The target is the ribonuclease VapC from Intrasporangiaceae.

Target sequence: MIVLDASALVDVLVDAPTRLSIEEHLRSADEVLAPELLLIEAASALWRLQRGDLLTEADASEGVSALQRFPVTLVSHDLLLDHAWQLRHSHRITDAFYVALAAHLRVPLLTTDYRLARGVAGVSVISIA

Starting binder sequence: SKKLSSEDQEEIFKELIDLLKSKGFEIDDVEEVMDKFIDARKEKGYDGEVSPYAALKLAKNFIYKAFDLDDDDISEDDILAIFKKKLNEQ

In silico complex, binder last:
Amino acid sequence: MIVLDASALVDVLVDAPTRLSIEEHLRSADEVLAPELLLIEAASALWRLQRGDLLTEADASEGVSALQRFPVTLVSHDLLLDHAWQLRHSHRITDAFYVALAAHLRVPLLTTDYRLARGVAGVSVISIA
Amino acid sequence: SKKLSSEDQEEIFKELIDLLKSKGFEIDDVEEVMDKFIDARKEKGYDGEVSPYAALKLAKNFIYKAFDLDDDDISEDDILAIFKKKLNEQ
């Protein structure tokens, strides 16, 4: 099992150079999991890229369609909130949900973001850069 | 479909350095920071034309790591605006 961060998912959705490495890790995992907020963060990122002219409208819309079909098990936030709240001094609250999930399951967290890549106490981080 | 050359990426990064200075960050040796950015780009295989998204990710992660920053210090939106400006010039 592996926990997927929004930054890594967006790289897959927009076919970034890191896509193949990310997909290799995902294929090696029996199950890919994330907090429900994954959908919100990925959609928000795609919209920001479209507004920034880094994606066309067609590419951003295709990214959202692929996001809706992406094979990921979404974990309810109410199962994660207490642990995420305990992490608030070390992490942004949104990042804390991914960290809490990975810590609870004792599985790696897959990310392309420096903020998470610089380390998480008690969680193995797979950083693809 | 749009691509950014090595020259485009260096021009964008110079504007990013100017943004950091405007926010009050001191940069003692701009040429050294530029050289480190060029080296980081080459190590990732971005020494050539790359997608705007790949260039954004490299530049953002480089700045955040080099100056130990995050989005609360220099927002991703500010960085995106520099990229948008460059892409609209093409």

All structures and outcomes described here came from a structural model and are plausible but untested predictions.

## Round 1: K65L

The binder's Lys65, in helix 3, rested against the target's Tyr114. The predicted outcome of K65L for engagement of the target was a loss, so the starting design remained the reference, the best design so far. Leu65 only grazed the target's Tyr114 and Arg118. A shorter, branched side chain probably could not lie along the ring as lysine had.

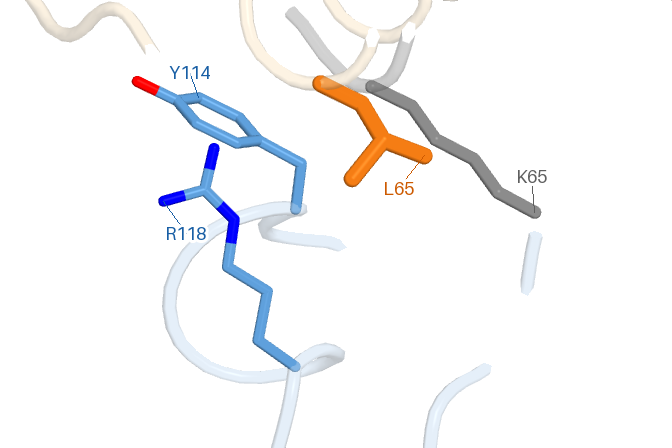
K65L beside the target's Tyr114 and Arg118, with the old side chain gray, the new one orange and target residues blue. In every panel, a dashed line is a polar contact in that particular model; a bond that most other predictions lack is treated as absent in the text.

## Round 2: K44L

Lys44, in binder helix 2, lay against the target's Ala129. With K44L in place, the modelled target was engaged worse than by the reference, and the substitution was dropped. Leu44 hardly reached Ala129, suggesting that lysine's length mattered. Elsewhere, binder Tyr53 lost its packing with target Asp11, and binder Asp77 its salt bridge to target Arg48.

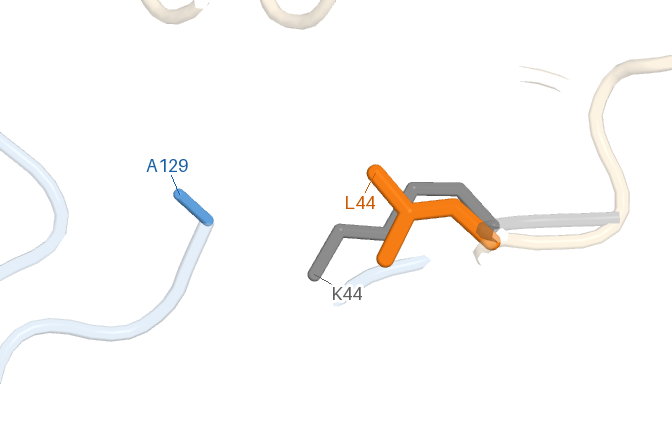
K44L near the target's Ala129, with the old binder laid onto the new pose.

## Round 3: E76S

Glu76, in binder helix 4, leaned on the target's Arg48 and formed a salt bridge with it. With E76S, affinity was expected to decrease, and glutamate stayed. Ser76, short and uncharged, made no lasting contact. A new contact between binder Asp70 and target Arg115 apparently did not make up for the missing charge pair.

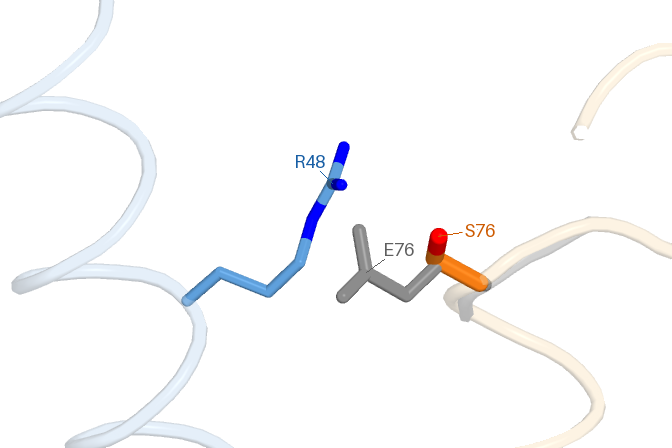
E76S and the target's Arg48.

## Round 4: K60S

The binder's Lys60, in helix 3, had no stable contact with the target. After K60S, the binder showed a predicted gain in affinity and became the reference.

Ser60 made no contact either, but binder Tyr64 now lay against target Arg115 and hydrogen-bonded to it, while the backbone of binder Leu69 bonded to target Arg118. Removing a long, positive side chain may have let this region settle closer to the arginines.

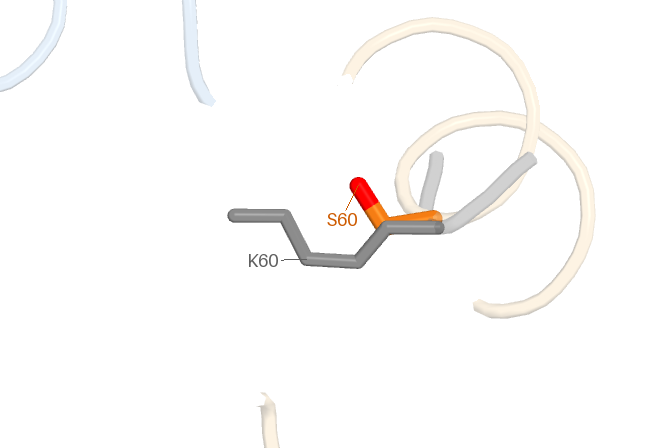
K60S, with no target residue near enough to be drawn.

## Round 5: K65M

The binder's Lys65, still resting on the target's Tyr114, was replaced by methionine. The computed outcome of K65M was essentially no change, and lysine was retained. Met65 preserved the contact with Tyr114. Together with the leucine result, this suggested that the position needed a long, unbranched chain more than a positive charge.

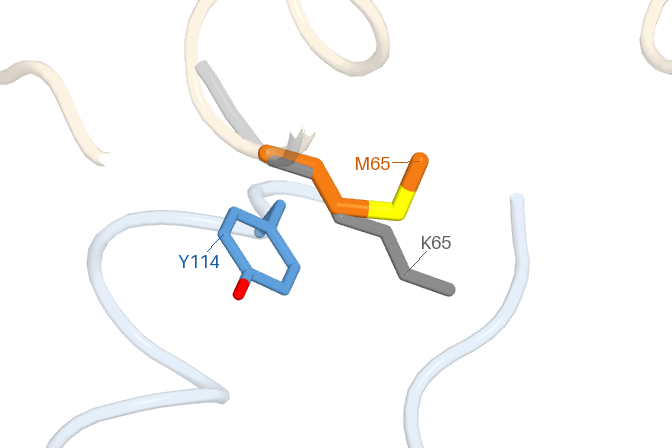
K65M alongside the target's Tyr114.

## Round 6: L56Y

Leu56, in binder helix 3, touched the target's Leu54. With L56Y in place, the target was predicted to be engaged better than by the reference, and the substitution was carried forward.

Tyr56 reached both Leu49 and Leu54 of the target, so the larger ring probably covered more of this hydrophobic patch. Binder Leu87 also shifted from target Leu54 to Asp53.

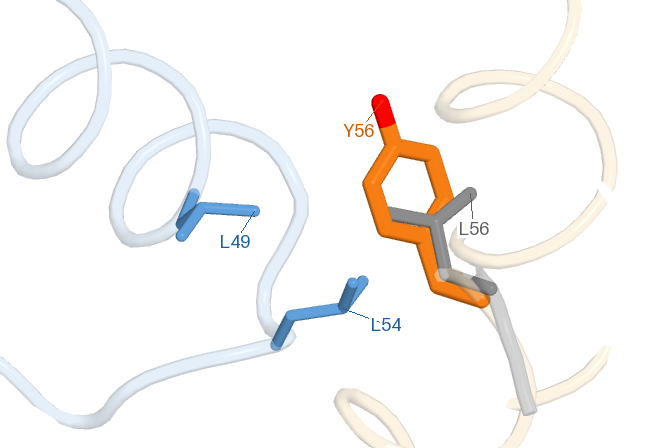
L56Y with the target's Leu49 and Leu54.

## Round 7: Y46H

Tyr46, in a binder loop, sat against the target's Pro17. With Y46H, affinity was expected to stay about the same, and the reference stood. His46 had no persistent contact, while binder Asp77 gained a salt bridge to target Arg51. Either the proline contact was worth little or the new charge pair offset its loss.

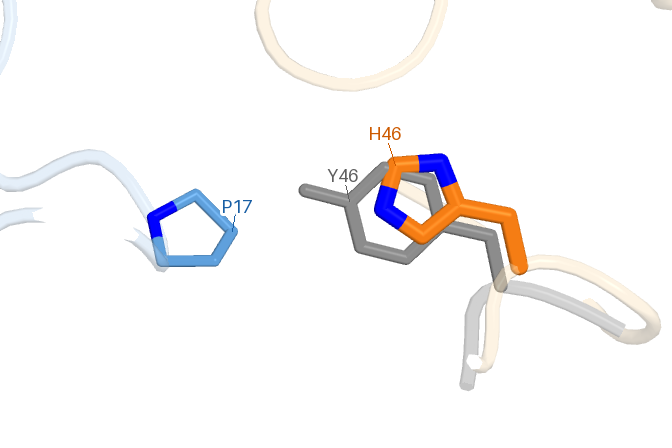
Y46H near the target's Pro17.

## Round 8: K57S

Lys57, in binder helix 3, formed a salt bridge with the target's Asp11 and a hydrogen bond with its Thr112. After K57S, the binder showed rough parity with the reference in predicted affinity, and lysine stayed.

Ser57 kept neither interaction, so the contacts did not explain the result. Polar pairs can contribute little overall, because forming them means giving up interactions with water.

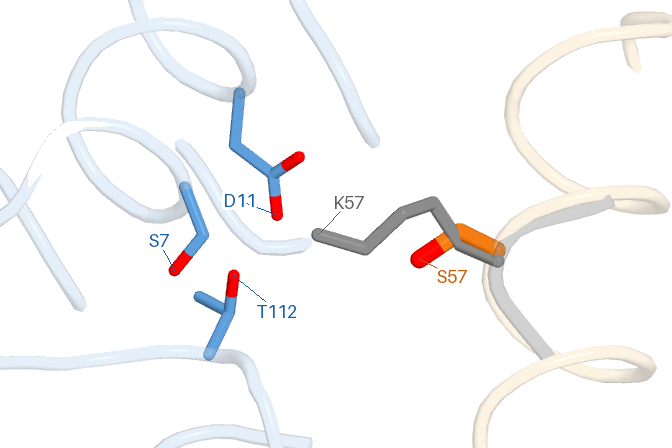
K57S with the target's Ser7, Asp11 and Thr112.

## Round 9: L69F

The binder's Leu69, in a loop, hydrogen-bonded through its backbone to the target's Arg118. The modelled outcome of L69F was a loss of engagement, and it was set aside.

Phe69 had no lasting contact. Binder Tyr64 gained a backbone bond to Arg118 but lost its bond to target Arg115, and binder Asn61 lost one to the backbone of target Tyr114. The bulky ring may have displaced the loop, showing how a side chain can matter even where the backbone makes the contact.

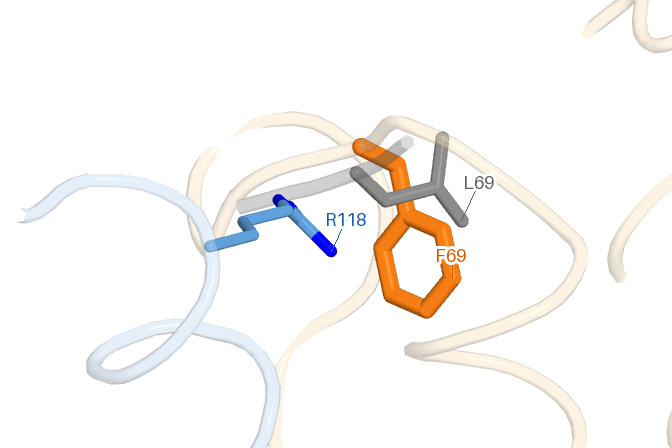
L69F near the target's Arg118.

## Round 10: F83W

Phe83, in binder helix 4, only brushed the target's Leu54. With F83W in place, predicted engagement was worse than for the reference, so phenylalanine remained. Trp83 actually made fuller contact with Leu54, which left the loss unexplained. The larger ring might have been awkward to accommodate within the binder.

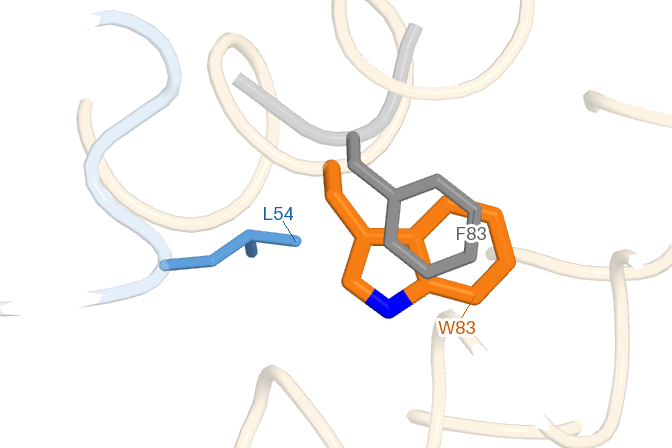
F83W beside the target's Leu54.

## Round 11: D71A

Asp71, in a binder loop, formed salt bridges with the target's Arg92 and Arg115. With D71A, affinity was expected to fall, and the substitution was discarded. Ala71 made only glancing contact with Arg115, and binder Asn61 lost its bond to the target's Tyr114 backbone. The likeliest cause was the removal of negative charge from a positive patch.

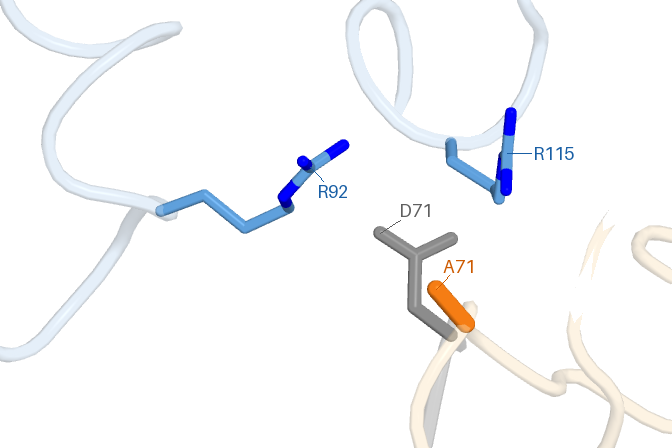
D71A with the target's Arg92 and Arg115.

## Round 12: I74L

The binder's Ile74, also in a loop, had no regular contact with the target. After I74L, computed affinity was about level with the reference, which was kept. Leu74 likewise stayed clear of the target, and exchanging similar hydrophobic residues there presumably disturbed little.

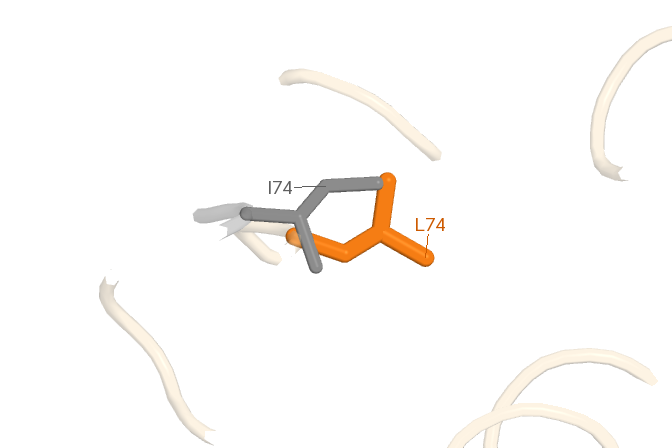
I74L, with no target residue within drawing range.

## Round 13: Y64P

Tyr64, in binder helix 3, lay against the target's Arg115 and hydrogen-bonded to it. The predicted outcome of Y64P was a large loss of engagement, and tyrosine stayed.

Pro64 still touched Arg115, but without the hydrogen bond. Binder Glu76 lost its salt bridge to Arg115, and binder Asn61 its bond to the target's Tyr114 backbone. A new bond from the backbone of binder Ile74 to Arg115, and relief of a like-charge approach between Glu76 and target Asp113, did not compensate. Proline lacks a backbone amide hydrogen, so it probably distorted the helix as well as removing the ring.

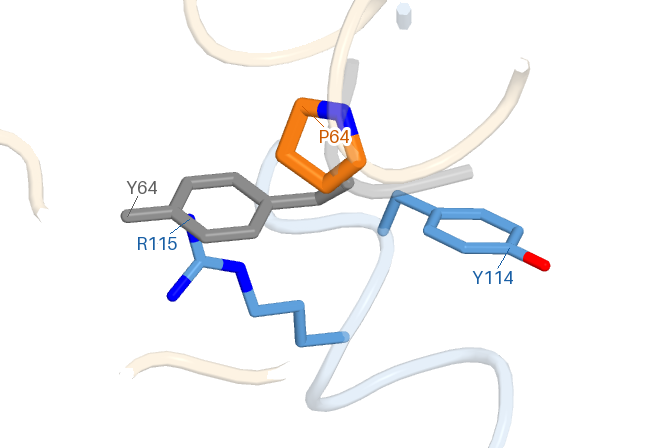
Y64P with the target's Tyr114 and Arg115.

## Round 14: L80I

Leu80, in binder helix 4, nestled against the target's Arg48 and Leu54. With L80I in place, the modelled target was engaged better than by the reference, and this design took its place.

Ile80 kept those contacts and added target Gly52, while binder Phe83 settled onto Leu54. Branching nearer the backbone seemed to suit this surface. Binder Asn61 again lost its bond to the target's Tyr114 backbone, so that bond alone was unlikely to explain the earlier losses.

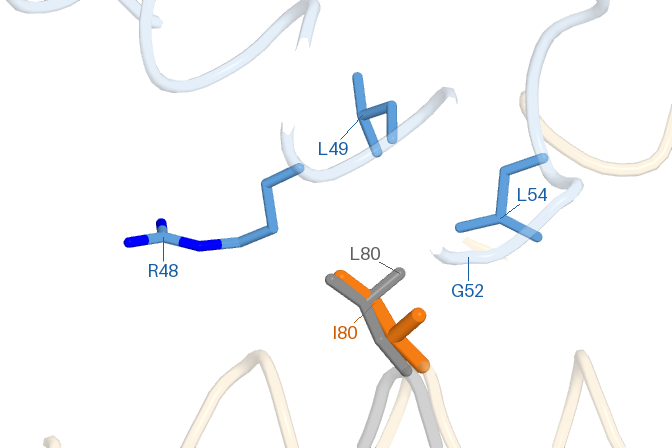
L80I among the target's Arg48, Leu49, Gly52 and Leu54.

## Round 15: L69M

The binder's Leu69, still bonded through its backbone to the target's Arg118, became methionine. With L69M, affinity was expected to hold roughly steady, and leucine was retained. Met69 preserved the bond, perhaps because a flexible chain fitted where phenylalanine's ring had not. Binder Lys57 gained packing with target Thr112, while binder Asp68 lost a hydrogen bond to target Tyr114.

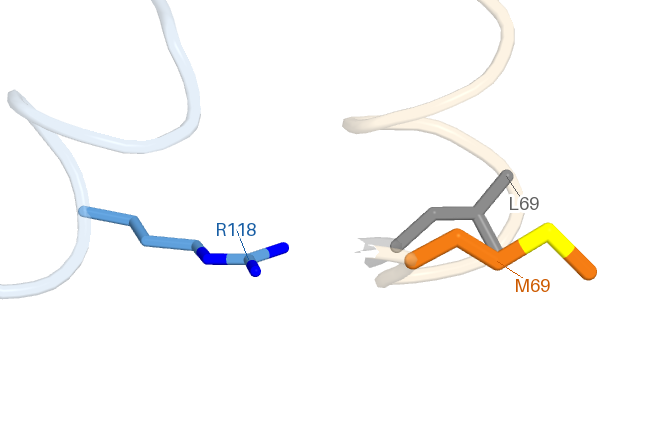
L69M near the target's Arg118.

## Round 16: P52L

Pro52, in binder helix 3, rested on the target's Leu54. After P52L, the binder showed a predicted loss in affinity relative to the reference, so proline stayed.

Leu52 still touched Leu54, and binder Tyr53 gained packing with target Asp11, but binder Lys84 and Leu87 both came away from target Asp53. Compact, rigid proline may have helped the binder's helices sit together around this target loop.

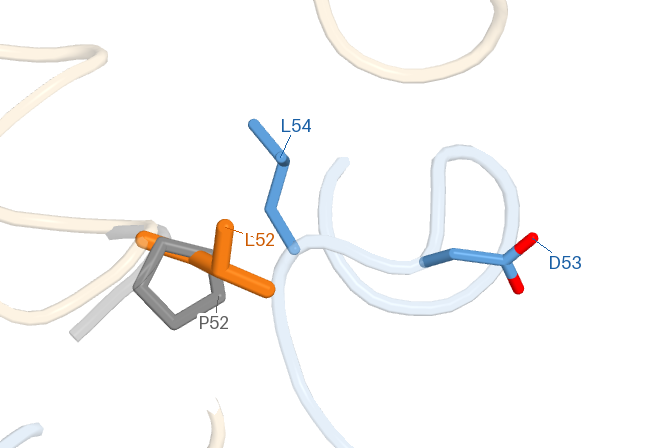
P52L with the target's Asp53 and Leu54.

## Round 17: D71E

The binder's Asp71, paired with the target's Arg92 and Arg115, was lengthened to glutamate. The computed outcome of D71E was no real change, and aspartate was kept. Glu71 held the salt bridge to Arg115 but not to Arg92. Set beside the alanine result, this suggested that keeping an acid near Arg115 mattered more than reaching both arginines.

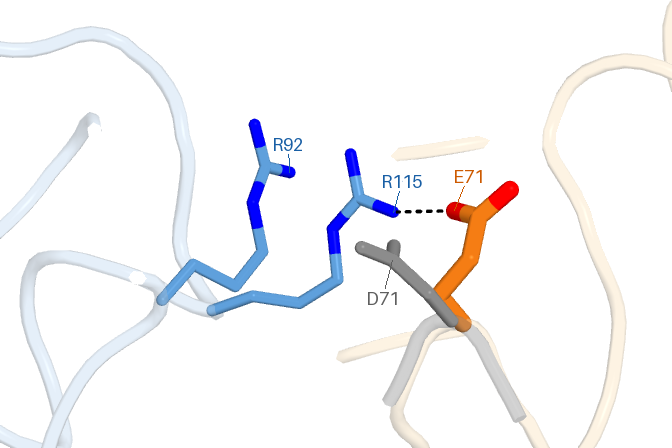
D71E with the target's Arg92 and Arg115.

## The final design and what the target favors

The best design combined K60S, L56Y and L80I. It was predicted to engage the target far better than the starting binder, with a confidently modelled interface.

Final binder sequence: SKKLSSEDQEEIFKELIDLLKSKGFEIDDVEEVMDKFIDARKEKGYDGEVSPYAAYKLASNFIYKAFDLDDDDISEDDIIAIFKKKLNEQ

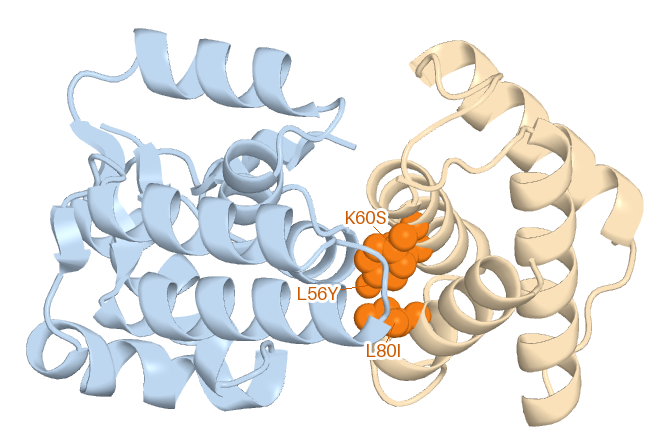
The whole final complex, with the target pale blue, the binder pale orange and side chains that differ from the start as orange spheres.

Around the target's Leu49, Gly52 and Leu54, the predictions favored well-fitted packing from the binder: tyrosine at 56, isoleucine at 80, proline at 52 and phenylalanine at 83. Binder Tyr53 also bonded to target Asp11 and covered nearby hydrophobic residues, though it was never varied.

Facing the target's Arg48, Arg92, Arg115 and Arg118, the predictions favored acids at binder positions 71 and 76, tyrosine at 64, a flexible aliphatic chain at 69 and serine over lysine at 60. Binder Asp68 and Asp77 supplied further, untested salt bridges. Long, unbranched chains suited binder positions 65 and 44, reaching target Tyr114 and Ala129, while positions 46, 57 and 74 tolerated the substitutions tried.

Above all, the predictions argued against proline at binder position 64. They also disfavored removing the acids at 71 or 76, placing leucine at 44, 52 or 65, and adding aromatic bulk at 69 or 83.